An arginine on one helix of an epoxide hydrolase from Mycobacteriales offers a binder both a charged tip to pair with and a long stem to lie against. Around it, the target site spreads from other basic residues across a broad, largely hydrophobic surface.

Target sequence: MTELTGTAVANTRTVETFLNALMDADYETADASLDDNLVYENVGLPTIHGRTRAMKLFRRMDGRAGFEVKIHRIAADGAAVLTERSDALIMGPLRLQFWVCGVFEVHNGRITLWRDYFDFFDMTKALLRGVAALVLPSLKASF

Starting minibinder, 76 residues long: EEAEETVAELRERAEEAFQEQAEEMREEGEEYAKDNGDDGAEIIVEIIIEIGYPAFQEIFNFFFGDDVLELYEDDD

In silico complex, binder last:
């Protein structure tokens, strides 16, 4: 009996591999995890269509910025993979850390959708916290 | 073109959000100074905002600057 959880486990591993690849600046593994027709969406911001365009954006971080992620919860529902995460952008001494919930869709071992939900006010608050930590290091956010 | 207009609207919204968060931080600093008889928190808050605004602009341009606008163009 083939259980549906086997595909669900594989889909969560695909998402984890992709996010860890971005965190490790392993853009070749990240690229290989994405479908050619990826939809990369940050709700409230313009959408990026296509793996090539998305990877061009991600590769801008190479040598300039870091990406850290802590996955608090991850669960698959068929092709959909839901995540509750803390993400951080690291730009020099500045750490911009925020909560995000996101959904991925995985088909044939490749991510076809990445949609993150977060709020501009959360982002500007995270920015000001990151700057405050430069002035008062005891305020630095961490996982 | 269309990406430029969308990014211009996004910048305006992001500017508004930054200013709202900065003002909230100023209000917190004012309340702290009033409660403790010390304006040190107000001074620190202004330094944070003064550093934070150029950092906000730099991060925004990293993701939405002119050199990456084409990544967001919709050709449907």
């Amino acid at each position: 009996m083939t259980e549906l959880t086997g595909t669900a486990v594989a889909n969560t591993r695909t998402v984890e591999t992709f996010l860890n690849a971005l965190m490790d600046a392993d853009y070749e593994t990240a690229d290989a995890s994405l479908d050619d027709n990826l939809v990369y969406e940050n709700v409230g911001l313009p959408t990026i269509h296509g793996r090539t365009r998305a990877m061009k954006l991600f590769r801008r971080m190479d040598g300039r910025a870091g990406f850290e992620v802590k996955i608090h919860r991850i669960a698959a529902d068929g092709a959909a993979v839901l995540t509750e995460r803390s993400d951080a952008l690291i730009m020099g001494p500045l750490r911009l850390q925020f909560w995000v919930c996101g959904v991925f869709e995985v088909h044939n071992g490749r991510i076809t959708l990445w949609r993150d939900y977060f709020d501009f006010f959360d982002m500007t608050k995270a920015l000001l916290r990151g700057v405050a930590a430069l002035v008062l290091p005891s305020l630095k956010a961490s996982f | 073109e269309e990406a430029e207009e969308t990014v211009a609207e996004l910048r305006e919204r992001a500017e508004e959000a930054f200013q709202e968060q900065a003002e909230e931080m100023r209000e917190e600093g004012e309340e702290y100074a009033k409660d403790n008889g010390d304006d040190g928190a107000e001074i620190i808050v202004e330094i944070i905002i003064e550093i934070g605004y150029p950092a906000f602009q730099e991060i925004f341009n990293f993701f939405f600057g002119d050199d990456v606008l084409e990544l967001y163009e919709d050709d449907d």

The binder meets the target with two helices and a trailing loop, and both its second helix and that loop touch the arginine, target R60. Each mutant is made from the working design, the best so far, and compared with it. None of these binders has been made or assayed, so all structures and binding effects are computed.

What happens when the binder takes F to I at position 56?

Prediction: Binding is expected to stay about the same, and the mutation is not kept. On the second helix, F56 rests against target L127, whereas isoleucine finds no lasting partner. The first helix gains some contacts and loses others, which may compensate for the missing ring.

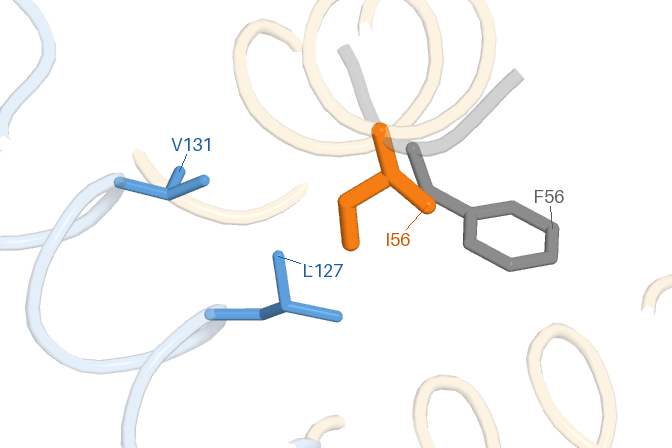
F to I at position 56 near target L127 and V131, with the old side chain gray, the new one orange and target residues blue. Only one of the repeated predictions is pictured each time, with dashes for its possible hydrogen bonds; the discussion ignores those that don't recur across predictions.

How does the binder fare with R to I at position 13 and Y to S at position 72?

Prediction: The pair is expected to hurt badly and is dropped. Binder R13 only grazes target G44 and F120, while Y72, in the trailing loop, lies against target P46 and I48. The mutant cannot be placed reliably on the target. Losing the tyrosine ring is a plausible cause, though the two effects cannot be separated.

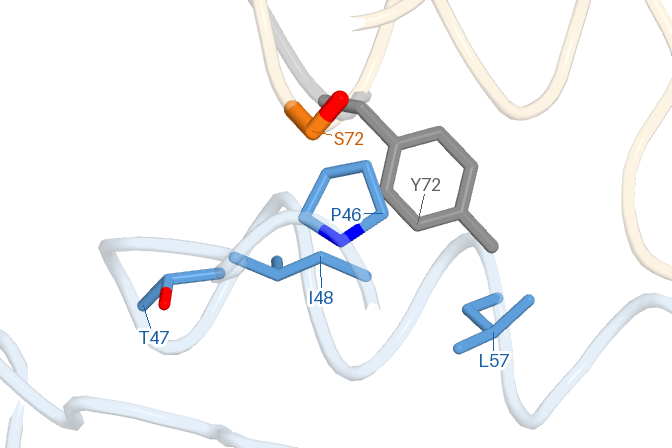
Y to S at position 72, with target P46, T47, I48 and L57.

What about I to M at position 44 with L to Y at position 71?

Prediction: Modelled affinity is lower, so the starting design stays. Binder I44 has no stable contact with the target, but L71 nestles among target R53, K56 and L57. Tyrosine may be too bulky there, although the mutant's placement is too uncertain to show it.

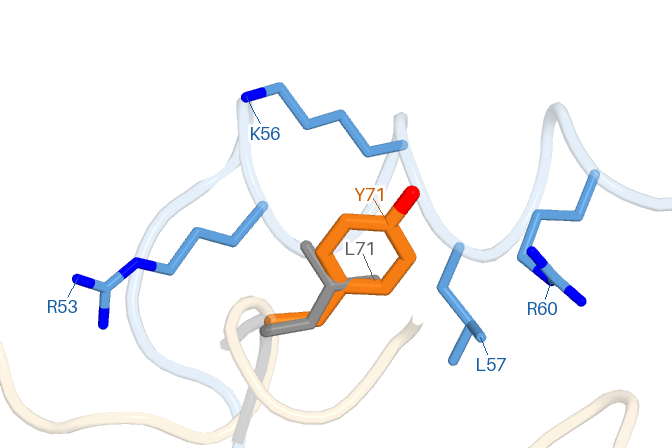
L to Y at position 71, with target R53, K56, L57 and R60.

What follows from I to K at position 47 and D to P at position 74?

Prediction: These mutations are expected to help, and both enter the working design. Binder position 47 gives up a faint touch on target V135, and the loop proline acquires one on target R53. Elsewhere, binder I59 reaches target L96 while binder F62 leaves target M91. These small shifts do not explain the gain.

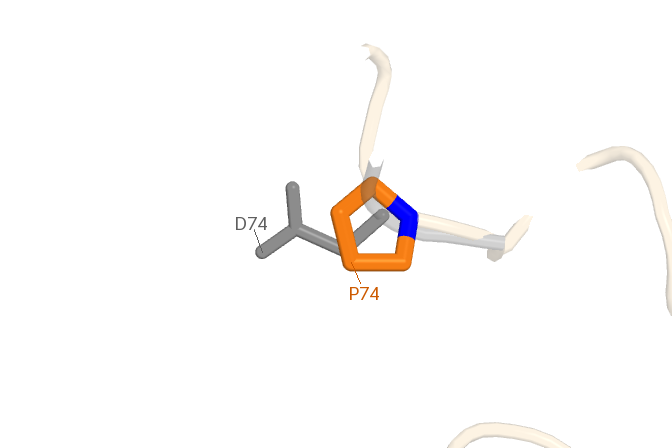
D to P at position 74, with no target residue near enough to draw.

Suppose the binder has M to Y at position 25 and E to M at position 73?

Prediction: Computed affinity is far lower, and neither mutation is retained. In the working design, M25 leans on target L128 and E73 makes a backbone hydrogen bond to target R53. The mutant has no trustworthy bound arrangement, so crowding by tyrosine and loss of an acid near the arginine remain guesses.

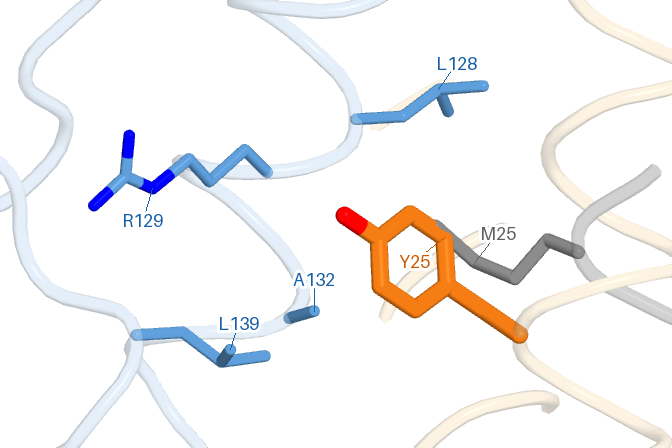
M to Y at position 25, with target L128, R129, A132 and L139.

What is the effect of T to E at position 6 with Q to A at position 21?

Prediction: Modelled affinity is higher, and both are carried forward. Binder E6 touches target P46 more lightly than threonine does. Binder A21 keeps the glutamine's contacts with target T124 and K125 but lets go of F121. Among other shifts, binder E24 forms a salt bridge with target K125 and binder F62 regains target M91. The small alanine may make room for that bridge, but neither mutation is tried alone.

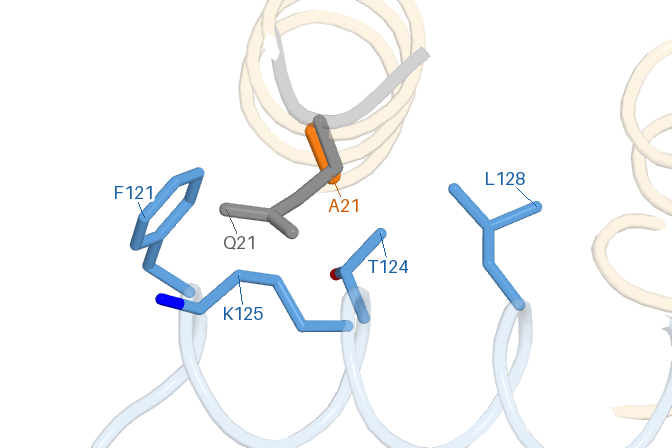
Q to A at position 21, with target F121, T124, K125 and L128.

How do I to V at position 51 and F to Q at position 62 affect binding?

Prediction: They are expected to hurt a great deal and are set aside. Binder position 51 still meets target V131. The ring of binder F62 fits among target R60, M61, R64 and M91; glutamine holds on to R60 and hydrogen bonds to R64, but loses both methionines. The new polar bond probably cannot replace that hydrophobic packing.

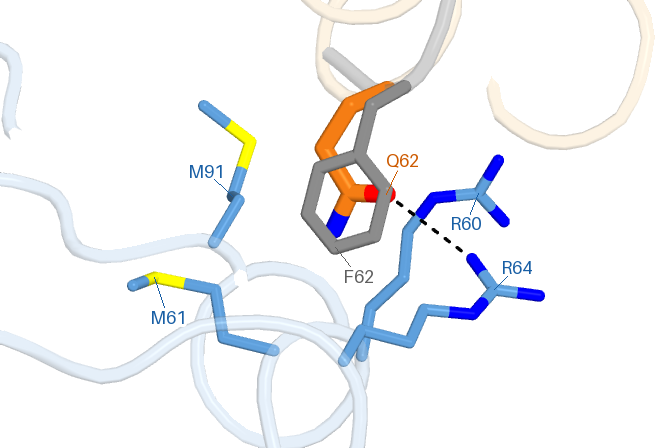
F to Q at position 62, with target R60, M61, R64 and M91.

What comes of L to F at position 10 together with I to M at position 48?

Prediction: The mutant has lower predicted affinity and is not adopted. Binder F10 covers target L45 and F120, just as leucine does. Binder I48 spans target V131 and A132, while methionine reaches only A132. The branched isoleucine may fit this helical surface more snugly than a flexible chain.

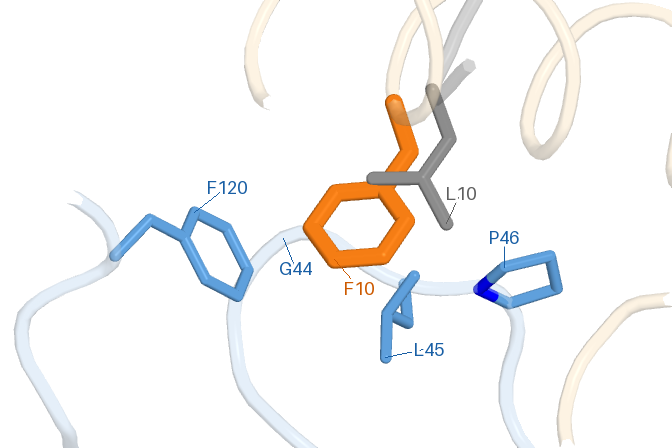
L to F at position 10, with target G44, L45, P46 and F120.

And if L to F at position 10 comes with M to V at position 25?

Prediction: Little change in binding is expected, and the working design stands. Binder F10 again meets target L45 and F120, while the short V25 only brushes target L128. Phenylalanine seems tolerable here, which casts suspicion on position 48 in the previous mutant without proving it responsible.

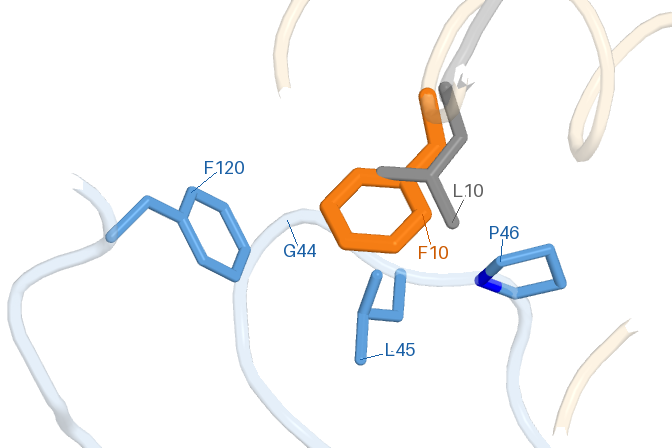
L to F at position 10, beside target G44, L45, P46 and F120.

What does A to I at position 3 do by itself?

Prediction: Computed affinity is essentially unchanged, so alanine stays. The larger isoleucine reaches target P46, where alanine has no lasting contact, and binder E24 picks up target F121. Extra packing at this end of the first helix appears to add little.

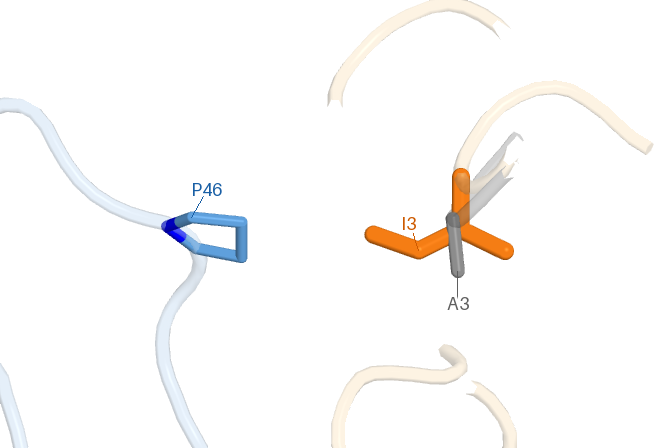
A to I at position 3, with target P46.

Do I to Y at position 51 and N to D at position 61 make a difference?

Prediction: The pair is expected neither to help nor to hurt, and is left out. Binder Y51 only skims target V131, against which isoleucine sits firmly. Binder position 61 remains at the fringe of target R60, and its new negative charge yields no salt bridge.

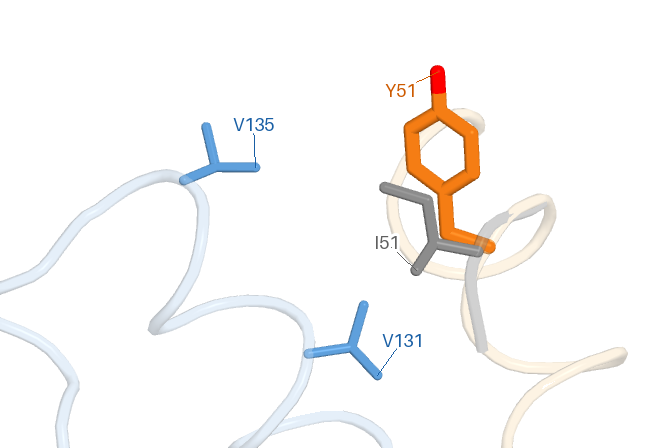
I to Y at position 51, with target V131 and V135.

How about F to Y at position 18 and E to K at position 20?

Prediction: Together they are expected to help, and the mutant becomes the working design. Binder Y18 keeps the old ring's contacts with target T124 and L128 and adds L127. Binder K20 lies against target F121 as glutamate does, presumably through its hydrocarbon stem. Binder E6 and E24 also settle against target P46 and F121, respectively. The first helix may be better seated, though neither mutation can claim the credit alone.

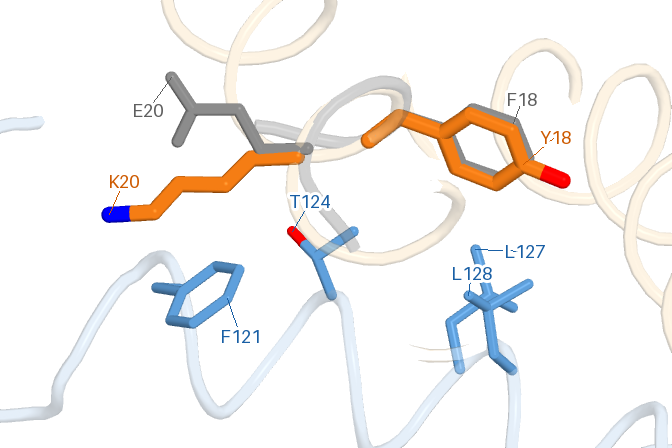
F to Y at position 18 and E to K at position 20, with target F121, T124, L127 and L128.

What if E to R at position 6 accompanies K to E at position 20?

Prediction: Modelled affinity is lower, and the binder keeps E6 and K20. Arginine makes only glancing contact with target P46, where glutamate packs, and binder F64 loses that proline too. Binder position 20 touches target F121 with either charge. Loosening around the proline may matter, as may the restored acid.

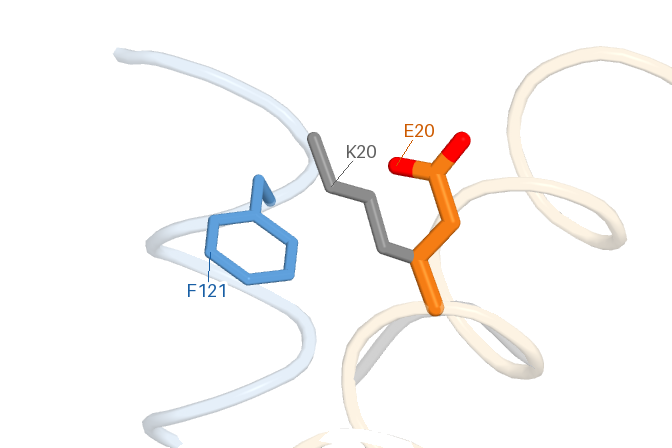
K to E at position 20, with target F121.

Where do L to I at position 10 and F to Q at position 62 lead?

Prediction: This mutant is expected to bind less well and is discarded. Binder I10 retains target L45 and F120 and adds P46. Binder Q62 preserves the backbone hydrogen bond to target R60 but none of the ring's packing. Both mutants carrying this glutamine fall behind, which suggests that the phenylalanine matters.

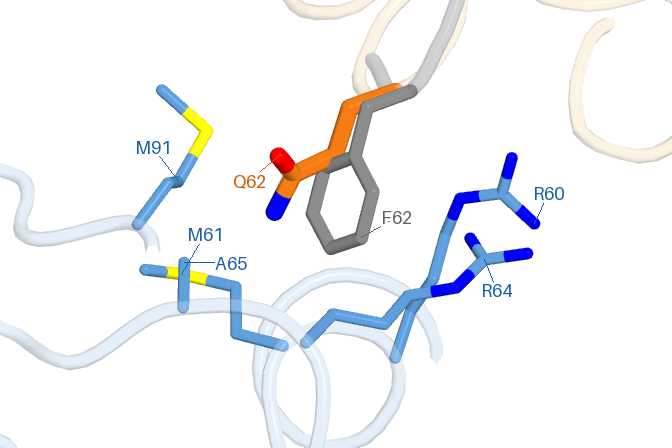
F to Q at position 62, with target R60, M61, R64, A65 and M91.

How does the design respond to K to M at position 20 and L to D at position 71?

Prediction: The combination is expected to hurt, and the working design is unchanged. Binder M20 still touches target F121, though binder E24 no longer does. Binder D71 forms a salt bridge with target K56 but gives up leucine's packing against R53 and L57. Despite the positive charges nearby, this spot seems to prefer an aliphatic side chain.

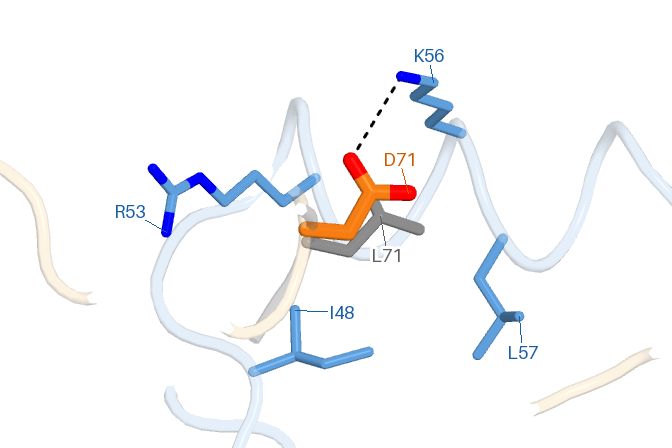
L to D at position 71, with target I48, R53, K56 and L57.

What results from I to T at position 59 and F to D at position 63?

Prediction: Computed affinity is much lower, so both are rejected. Binder I59 rests on target M91, and binder F63 on target L57 and L89. No dependable complex emerges for the mutant. Polar replacements, especially a charged aspartate, are probably costly to bury against such an oily surface.

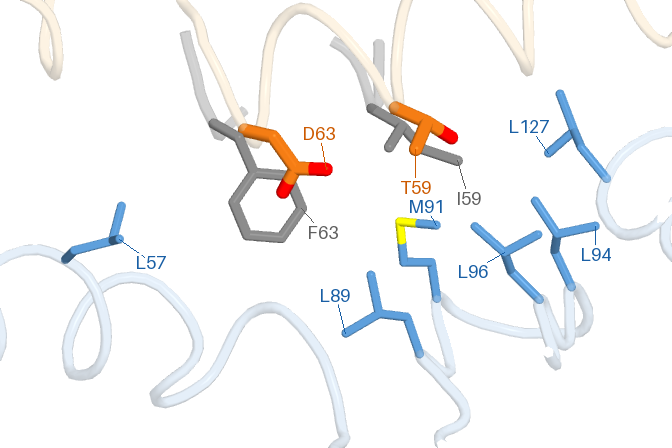
I to T at position 59 and F to D at position 63, with target L57, L89, M91, L94, L96 and L127.

What happens with F to M at position 63 and E to R at position 73?

Prediction: They are expected to hurt and are not carried forward. Binder M63 keeps target L57 but loses L89, and its neighbor F62 slips off target M91. Binder R73 maintains the backbone hydrogen bond to target R53 and now lies against that residue. Thinner hydrophobic packing or the meeting of like charges could be responsible.

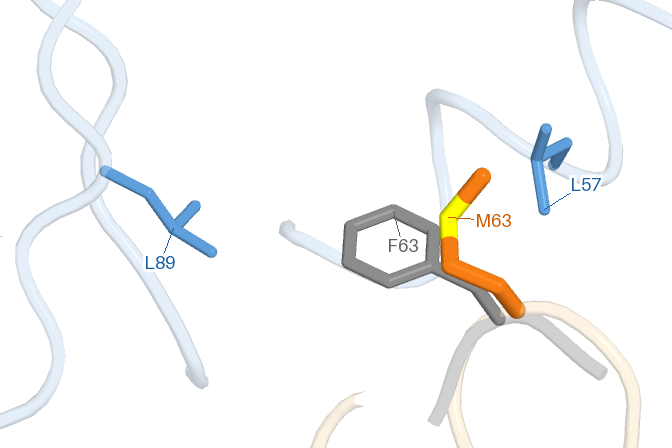
F to M at position 63, with target L57 and L89.

How does A to L at position 17 fare alone?

Prediction: Modelled affinity is higher, and leucine joins the working design. Alanine scarcely reaches target F120, F121 and T124, whereas leucine presses against both phenylalanines. Binder R13 loses a hydrogen bond to the backbone of target G44, and binder A14 loses target F120. The gain belongs to this single mutation, probably because it covers the two rings better.

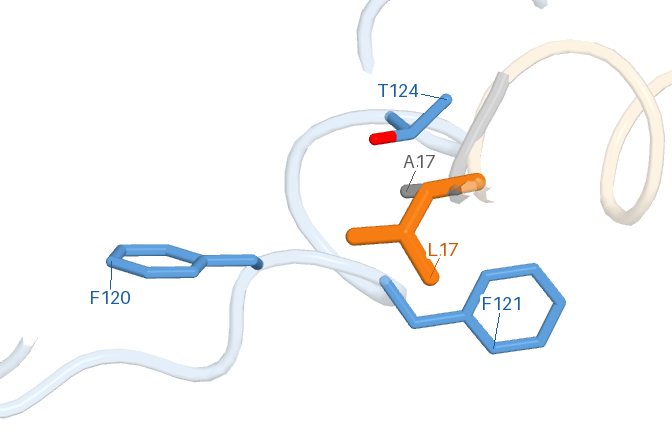
A to L at position 17, with target F120, F121 and T124.

What does G to P at position 65 do?

Prediction: It is expected to hurt severely, so glycine stays. Binder G65, just past the second helix, has no regular target partner. Proline gains contact with target R60, but binder F63 loses target L57 and binder F64 loses target P46. Its rigid ring may prevent a backbone turn that glycine allows, displacing the neighboring phenylalanines.

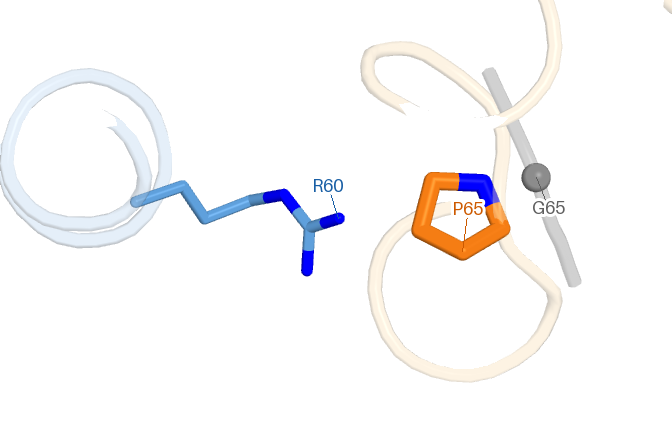
G to P at position 65, with target R60.

Which design comes out best overall?

It is the working design completed by A to L at position 17, which also carries the new E6, Y18, K20, A21, K47 and P74. Its predicted affinity is far higher than that of the start, and its interface is modelled with confidence.

Final sequence: EEAEEEVAELRERAEELYQKAAEEMREEGEEYAKDNGDDGAEIIVEKIIEIGYPAFQEIFNFFFGDDVLELYEPDD

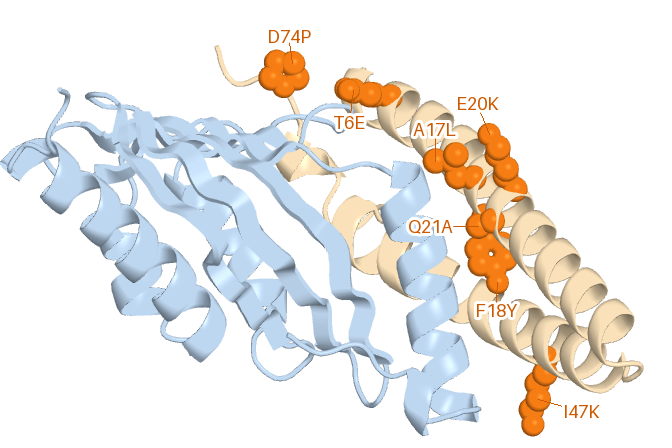
The final complex, with the target pale blue, the binder pale orange and side chains that differ from the start as orange spheres.

What does this target want from a binder?

On the binder's first helix, the predictions favor leucine at position 17 against target F120 and F121, and a hydrophobic residue at position 10 against target L45. They also favor binder Y18, K20 and a small A21 along the target helix from F121 to L128, with binder E24 pairing with target K125, although those three substitutions are favored only as members of pairs.

On the second helix, they favor branched aliphatic residues at positions 48 and 59, facing target V131 and M91 respectively, and phenylalanines at 62 and 63 over target M61, M91, L57 and L89. In the loop, they favor a flexible G65, an aliphatic L71 and an aromatic Y72. Binder D67 and E70 pair with target R60 and K56, but are never varied.

The predictions argue against polar replacements at binder positions 59, 62, 63, 71 and 72, though each is tried alongside another mutation, and against proline at position 65. At positions 62 and 71, even a new hydrogen bond or salt bridge appears a poor trade for hydrophobic packing.